# Fitting a nanobody to a phage tail assembly protein

An aspartate sits on a helix of this phage tail assembly protein, in a patch that mixes charged side chains with leucines. The patch was the docking site for a 116-residue nanobody.

Target sequence: MNKYLPINIVLQVAKEFDGKELTQLTMRPPTTNDVILSQHHATRVLADGSSHMNEAEAEMHLFAALTGTTREFIGQLEYYDYTQLGKGYDCFLLPLPQYAARCALLFPDSAMESHSPSSEASASESSATGLTTAES

Starting nanobody: EVKLVESGGGLVQPGGSLRLSCAASGSTFIPDFMGWYRQTPGKQRDLVADIGRHGSALYGDSVKGRFTISRDNTKNTVYLQMNSLKPEDTAVYYCYGYRASGPNYWGQGTQVTVSS

A model of the two together, with the target as the first chain:
């Protein structure tokens, strides 16, 4: 049975967090609460009483929660490394078969570290192109 | 209501190029993934390429190195640059949009024909 598993994202530039040098970040699968709370953190009440949610701030808060870091730390990542977190997050938005294929293609070291040694041979990069019919 | 509108299909010689476009309209959300499937008569739709909101692209084996997918989130549009076209690329190409929090969307399809 497949399930969503944490994805390890290797940083091109190591960064210090909480007294430890991090060479990679582990992004756990998002829950609904992770998404809602990140949006809440990125919402401001404007002078006219209306509210505005900043999408970019919401994403940074979300990635912080998923990696066990802070919005400030996420904001100091090299932009390339930030974009790799985004690609990891994209995988979690897919149904399980497509998630497994996309994650194995994009983050092969993470898939090897997170899975049993008895992994299926059909999870090779050639089989990662999957044939998918969209649901109506 | 989201609608997907494809354009850019047509007839081209082998070795030629085409660029497909697909715009998503009628929604304030951009799709989480946008992409293209293709279908020949009597066969299932095959993934050609898709691309996530953050640029994570996946290509079918038969098109790697020849096709390039991209998207412009500000225009809610996905593009497929098809180079070095072969007769076996002849198919109806369907735009596809996926949102984790909603229904999947399909375009009406655009014909691509590669023949001399």
């Amino acid at each position: 049975m497949n399930k969503y598993l944490p994805i390890n994202i290797v940083l091109q530039v190591a960064k210090e967090f909480d007294g430890k040098e991090l060479t990679q970040l582990t992004m756990r699968p998002p829950t609904t609460n992770d998404v809602i709370l990140s949006q809440h953190h990125a919402t401001r009440v404007l002078a006219d009483g209306s509210s505005h949610m900043n999408e970019a701030e919401a994403e940074m808060h979300l990635f912080a929660a998923l990696t066990g870091t802070t919005r400030e730390f996420i904001g100091q990542l090299e932009y390339y490394d930030y974009t790799q977190l985004g690609k990891g997050y994209d995988c979690f938005l897919l149904p399980l078969p497509q998630y497994a294929a996309r994650c194995a293609l994009l983050f092969p070291d993470s898939a090897m570290e997170s899975h049993s040694p008895s992994s299926e041979a059909s999870a090779s990069e050639s089989s990662a192109t999957g044939l998918t019919t969209a649901e109506s | 209501e989201v609608k997907l509108v494809e354009s850019g299909g047509g007839l081209v010689q082998p070795g030629g190029s085409l660029r497909l476009s697909c715009a998503a309209s009628g929604s304030t959300f951009i799709p989480d993934f946008m992409g293209w499937y293709r279908q020949t008569p009597g066969k299932q739709r095959d993934l050609v390429a898709d691309i996530g909101r953050h640029g994570s692209a996946l290509y079918g084996d038969s098109v790697k190195g020849r096709f390039t997918i991209s998207r412009d989130n500000t225009k809610n549009t996905v593009y497929l640059q098809m180079n070095s076209l072969k007769p076996e690329d002849t198919a109806v190409y369907y735009c596809y949009g996926y949102r984790a929090s909603g229904p999947n969307y399909w375009g009406q399809g655009t014909q691509v024909t590669v023949s001399s």

Every structure here was modelled, and every effect on binding comes from a computed score rather than a measurement. Numbering is sequential along each chain, not by an antibody scheme.

That aspartate, the target's D90, initially accepted hydrogen bonds from H54 and S56 in the nanobody's CDR2. The target's R102 formed a salt bridge with nanobody D50 and lay against F33 and L58, while target L93 met nanobody D32 and Y98. Each mutant was built on the best design so far, the incumbent, and compared with it.

## 1. G52E and R53T

With G52E and R53T, predicted affinity fell. Both CDR2 residues had only grazed the target's D90, and the mutant had no reliable pose. Adding an acid and removing a base beside an aspartate may have created repulsion. The starting design stayed.

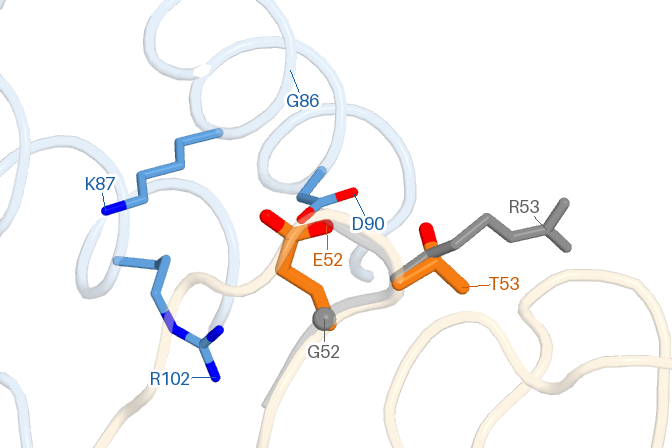
G52E and R53T overlaid on the earlier pose near target D90 and R102, with old side chains gray, new ones orange and target residues blue. Only one of the repeated predictions is pictured each time, with dashes for its possible hydrogen bonds; only those that persist from model to model count as bonds in the text.

## 2. H54L and S56R

H54L with S56R was predicted to diminish binding. The nanobody's H54 had hydrogen-bonded to target E59, D90 and the G86 backbone, and S56 to D90 and R102. Leucine's side chain cannot make such bonds, and arginine is far bulkier than serine. Either could explain why this discarded mutant docked uncertainly.

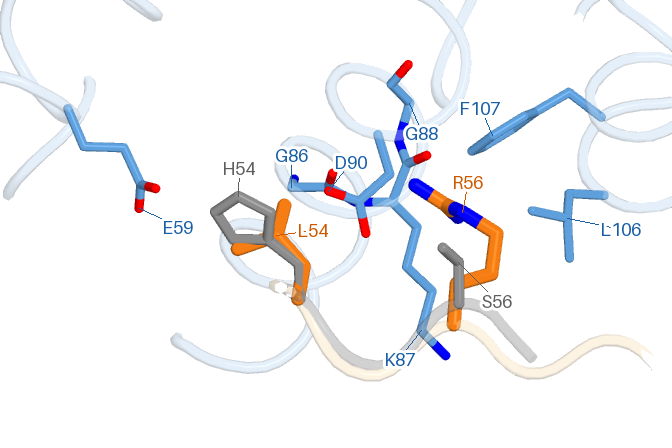
H54L and S56R overlaid on the earlier pose, near target E59, K87 and D90.

## 3. D32L and L58S

Computed binding went down for D32L with L58S, and neither was kept. In CDR1, D32 had rested on target L93; in CDR2, L58 had rested on target R102. No dependable pose emerged. Serine would cover less of the arginine's long stem, although the cost cannot be assigned to either mutation.

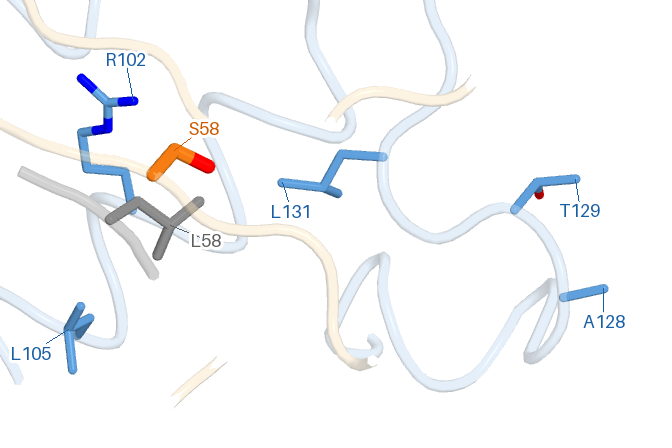
L58S, with target R102, L105 and L131.

## 4. H54Q and S56V

The pairing of H54Q and S56V was inferior by the score and was dropped. Glutamine can hydrogen-bond but lacks the ring that lay against target E59, G86 and D90. Valine lacks the hydroxyl that S56 offered D90. With no trustworthy pose, disruption of this network remained an inference.

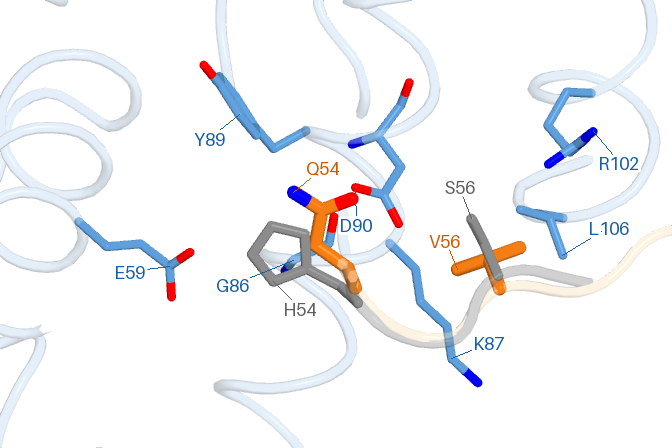
H54Q and S56V overlaid on the earlier pose, near target E59, G86 and D90.

## 5. D32E and Y96F

D32E and Y96F together were expected to reduce affinity. The first lengthened the acid touching target L93, and the second removed a hydroxyl from a CDR3 residue with no stable target contact. The contacts did not explain why such mild changes left the pose uncertain. The incumbent stood.

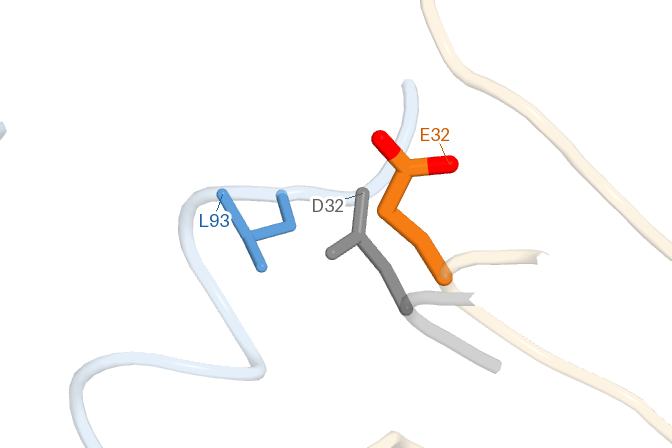
D32E beside target L93.

## 6. Y98N

Y98N lowered predicted affinity and was set aside. This CDR3 tyrosine had hydrogen-bonded to the backbone of target L93. Asparagine is also polar but much shorter, so reach may have mattered, though the mutant could not be placed with confidence.

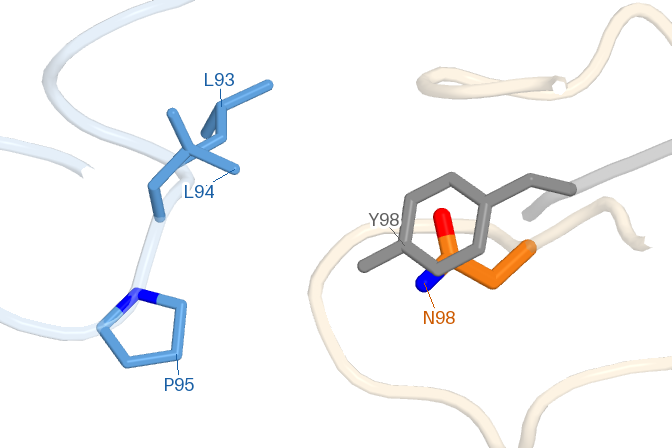
Y98N, with target L93, L94 and P95.

## 7. P31M and G55N

For P31M with G55N, predicted affinity rose, making this the new incumbent. Position 31 in CDR1 had no lasting target contact before or after, and position 55 in CDR2 still only brushed target K87 and D90. However, the pose shifted, and nanobody S56 now packed against D90. Proline and glycine both strongly influence backbone shape, so the benefit may have come through the loops.

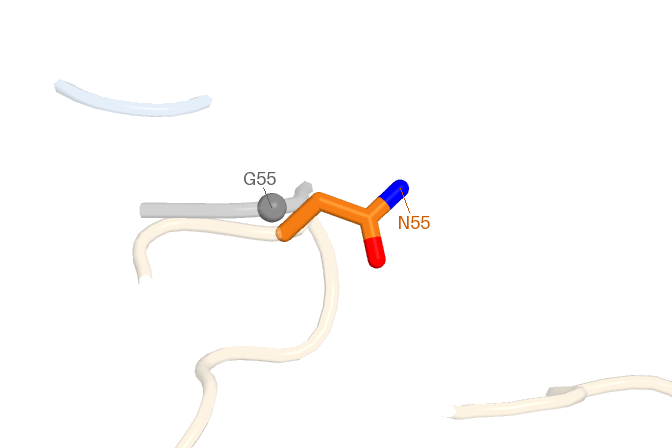
G55N, with no target residue near enough to draw.

## 8. H54Q and A100W

H54Q plus A100W sent computed binding sharply down, and both were discarded. The histidine had been bonding to target E59, G86 and D90 and leaning on Y89, while A100 in CDR3 had scarcely touched target L93. No credible pose remained. This second setback involving H54Q implicated the histidine's loss, but the bulky tryptophan could also have interfered.

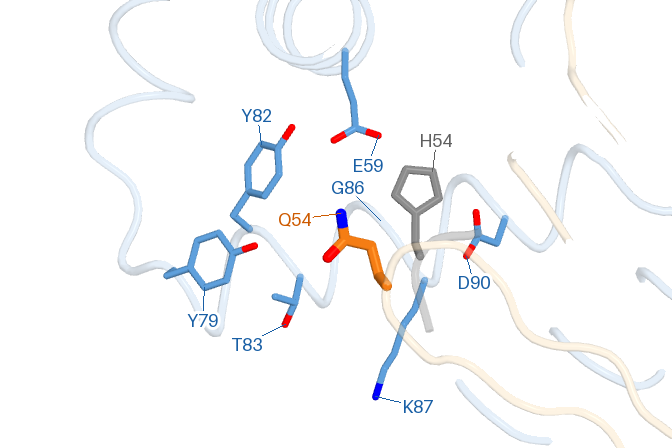
H54Q among target E59, T83, G86 and D90.

## 9. R53T

R53T alone left predicted affinity about the same, so the incumbent stayed. The arginine had skimmed target D90 and L93; in a shifted pose, threonine hydrogen-bonded to D90. A new bond evidently did not guarantee a gain. The result also cast suspicion on G52E in mutant 1, although that was built on a different background.

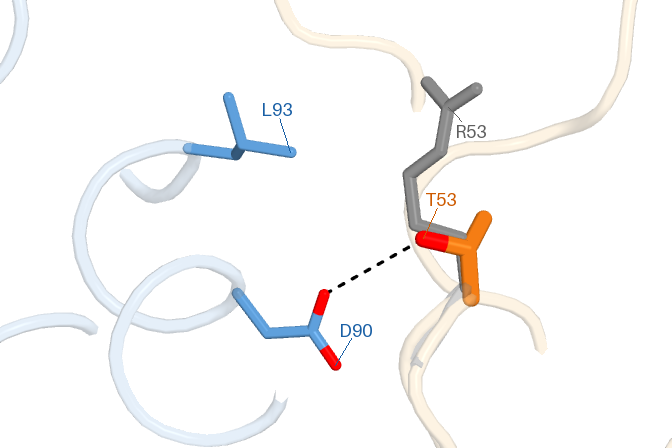
R53T beside target D90 and L93.

## 10. F33D

F33D was predicted to diminish binding greatly and was not retained. The CDR1 phenylalanine had packed against target D90, L94 and R102, and without it the pose became unreliable. Aspartate would offer little nonpolar surface and put a negative charge near D90.

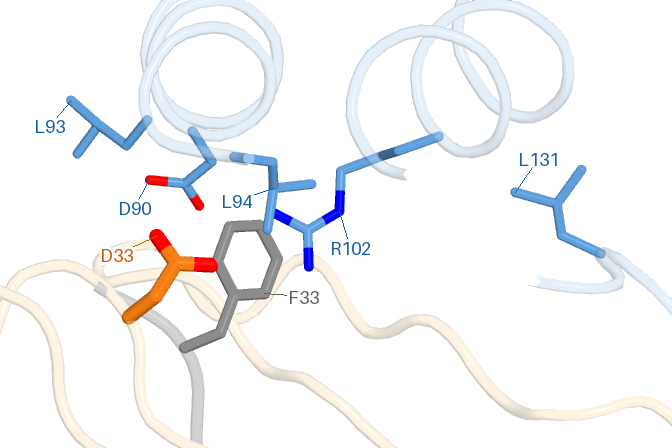
F33D, with target D90, L94 and R102.

## 11. F33K

With F33K, predicted affinity fell steeply, and the phenylalanine stayed. Lysine might pair with target D90, but it would also approach the positive R102, and no convincing pose appeared. Since both charges fared badly, the likelier common cause was losing a broad hydrophobic ring.

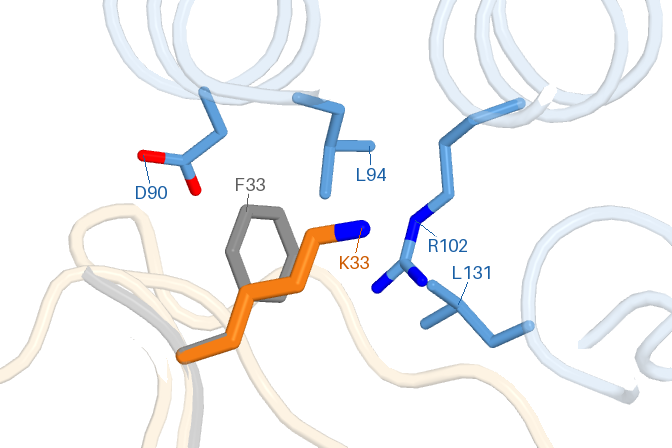
F33K overlaid on the earlier pose, near target D90, L94 and R102.

## 12. G52R and A57S

G52R with A57S was far inferior by the score and was rejected. Both small CDR2 residues had lightly touched target R102, and G52 also D90. The mutant's placement was uncertain. Position 52 had now featured in setbacks with either charge, suggesting little room for a long side chain, although neither mutation was tested alone.

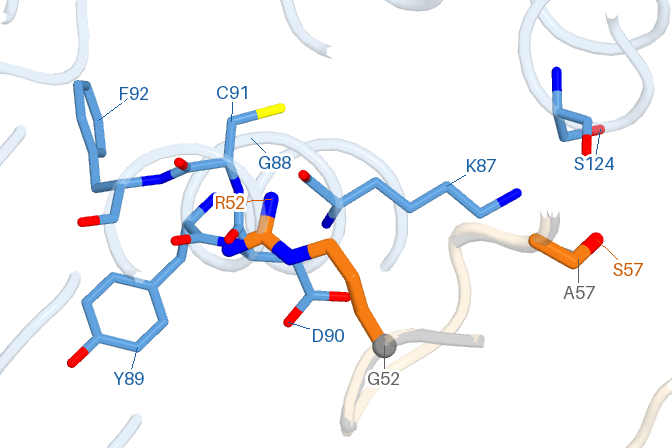
G52R and A57S overlaid on the earlier pose, near target K87, Y89 and D90.

## 13. R53S

R53S was expected to enhance affinity and became the incumbent. Serine only grazed target D90 and gave up the arginine's faint contact with L93. But the pose moved, and the backbone of nanobody S56 gained a hydrogen bond to D90. Perhaps the very small side chain let CDR2 settle in a way that branched threonine had not.

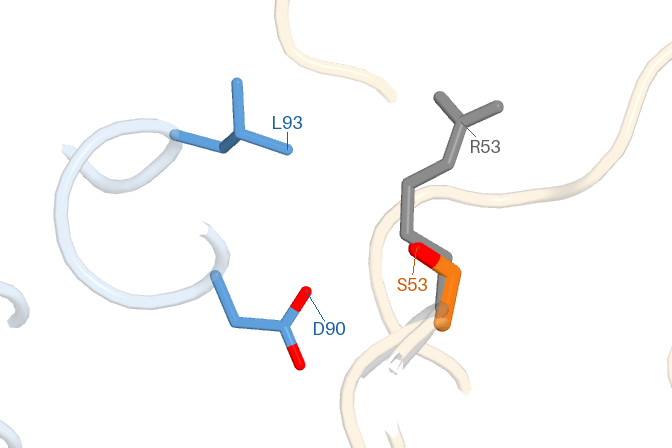
R53S beside target D90 and L93.

## 14. N55G and R99L

Computed binding went far down with N55G and R99L, so neither was adopted. The restored glycine brushed target K87 and D90, as asparagine had, plus S136. Position 99 in CDR3 had no steady target contact either way. Nanobody S56, however, lost its backbone bond to D90. Together with mutant 7, this hinted that N55 supported the loop, without excluding a role for R99.

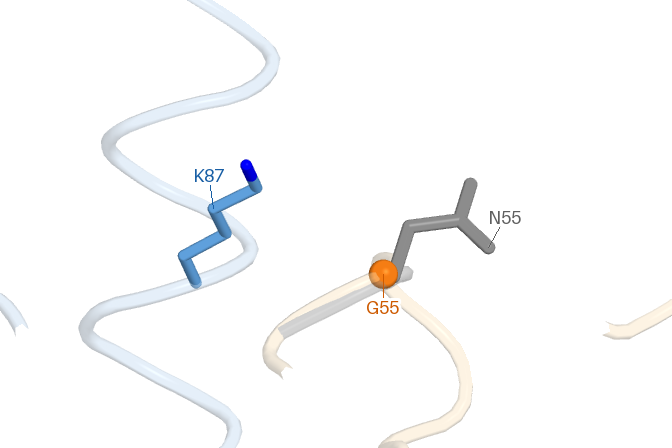
N55G near target K87.

## 15. F33L and N104T

F33L with N104T was expected to reduce affinity substantially, and the incumbent held. Leucine kept the phenylalanine's contact with target L94 but not those with D90 and R102. Position 104 in CDR3 remained without a stable contact. As the pose shifted, nanobody S56 gained a hydrogen bond to R102, while L58 lost its packing there. Hydrophobicity alone seemed insufficient at position 33.

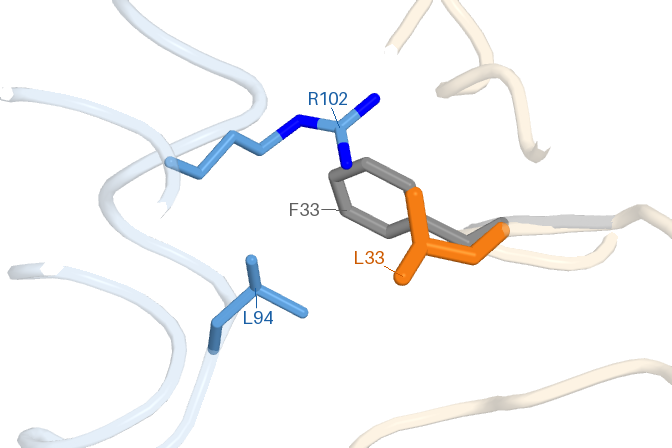
F33L near target L94 and R102, with the old binder overlaid on the new pose.

## 16. F33L and S53N

Combining F33L with S53N caused a large fall in predicted affinity, and both were dropped. The ring spanning target D90, L94 and R102 was gone, and the serine beside D90 was enlarged. Without a reliable pose, new contacts were unknown. F33L's earlier showing made it the stronger suspect.

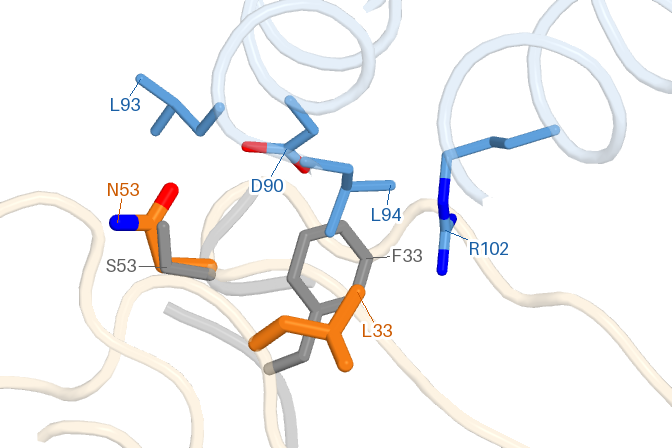
F33L and S53N, with target D90, L93, L94 and R102.

## 17. Y59F and P103G

Y59F with P103G was predicted to boost binding, and both were carried forward. Neither position 59 in CDR2 nor 103 in CDR3 held a steady target contact, before or after. The pose shifted, bringing nanobody L58 against target L106. The effect was presumably indirect, and neither mutation could claim it alone.

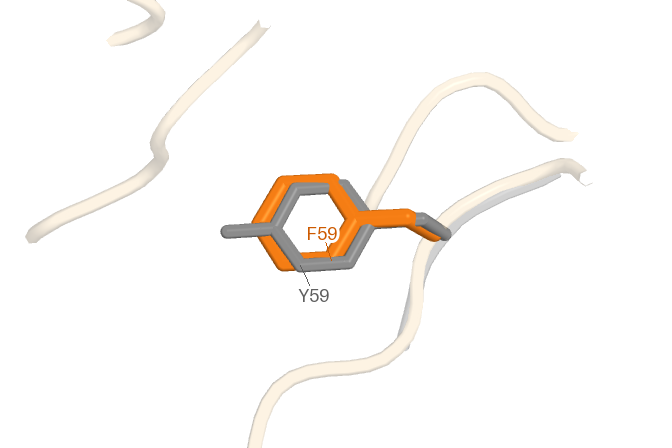
Y59F, with no target residue close enough to show.

## What the target wants

Mutant 17 was the best design, far superior to the start by the score, though its modelled interface was only moderately confident. It carried P31M, R53S, G55N, Y59F and P103G.

Final nanobody: EVKLVESGGGLVQPGGSLRLSCAASGSTFIMDFMGWYRQTPGKQRDLVADIGSHNSALFGDSVKGRFTISRDNTKNTVYLQMNSLKPEDTAVYYCYGYRASGGNYWGQGTQVTVSS

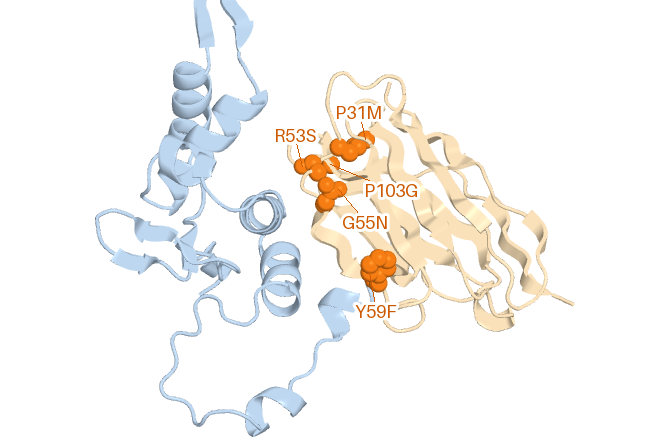
The final complex, with the target pale blue, the nanobody pale orange and side chains that differ from the start as orange spheres.

The predictions favored keeping the main contacts and adjusting their surroundings. Around target D90, they favored histidine at nanobody position 54, which also bonded to target E59, and serine at 56, which used both hydroxyl and backbone. They favored the aromatic F33 across target D90, L94 and R102, and the long, polar Y98 reaching the backbone of target L93.

Nanobody D50 supplied the salt bridge to target R102, and framework W106 touched target E135, but neither was varied. Hydrophobic L58 covered target R102, L105 and L106, and D32 rested on target L93; both were changed only alongside other mutations.

Next to these nanobody anchors, the predictions favored a small serine at 53 and, less certainly, glycine at 52 and asparagine at 55. They argued most clearly against a charge at 33 or a short side chain at 98. Paired mutations also cautioned against leucine at 33, long charged residues at 52, and replacing the H54 and S56 that held the target's aspartate.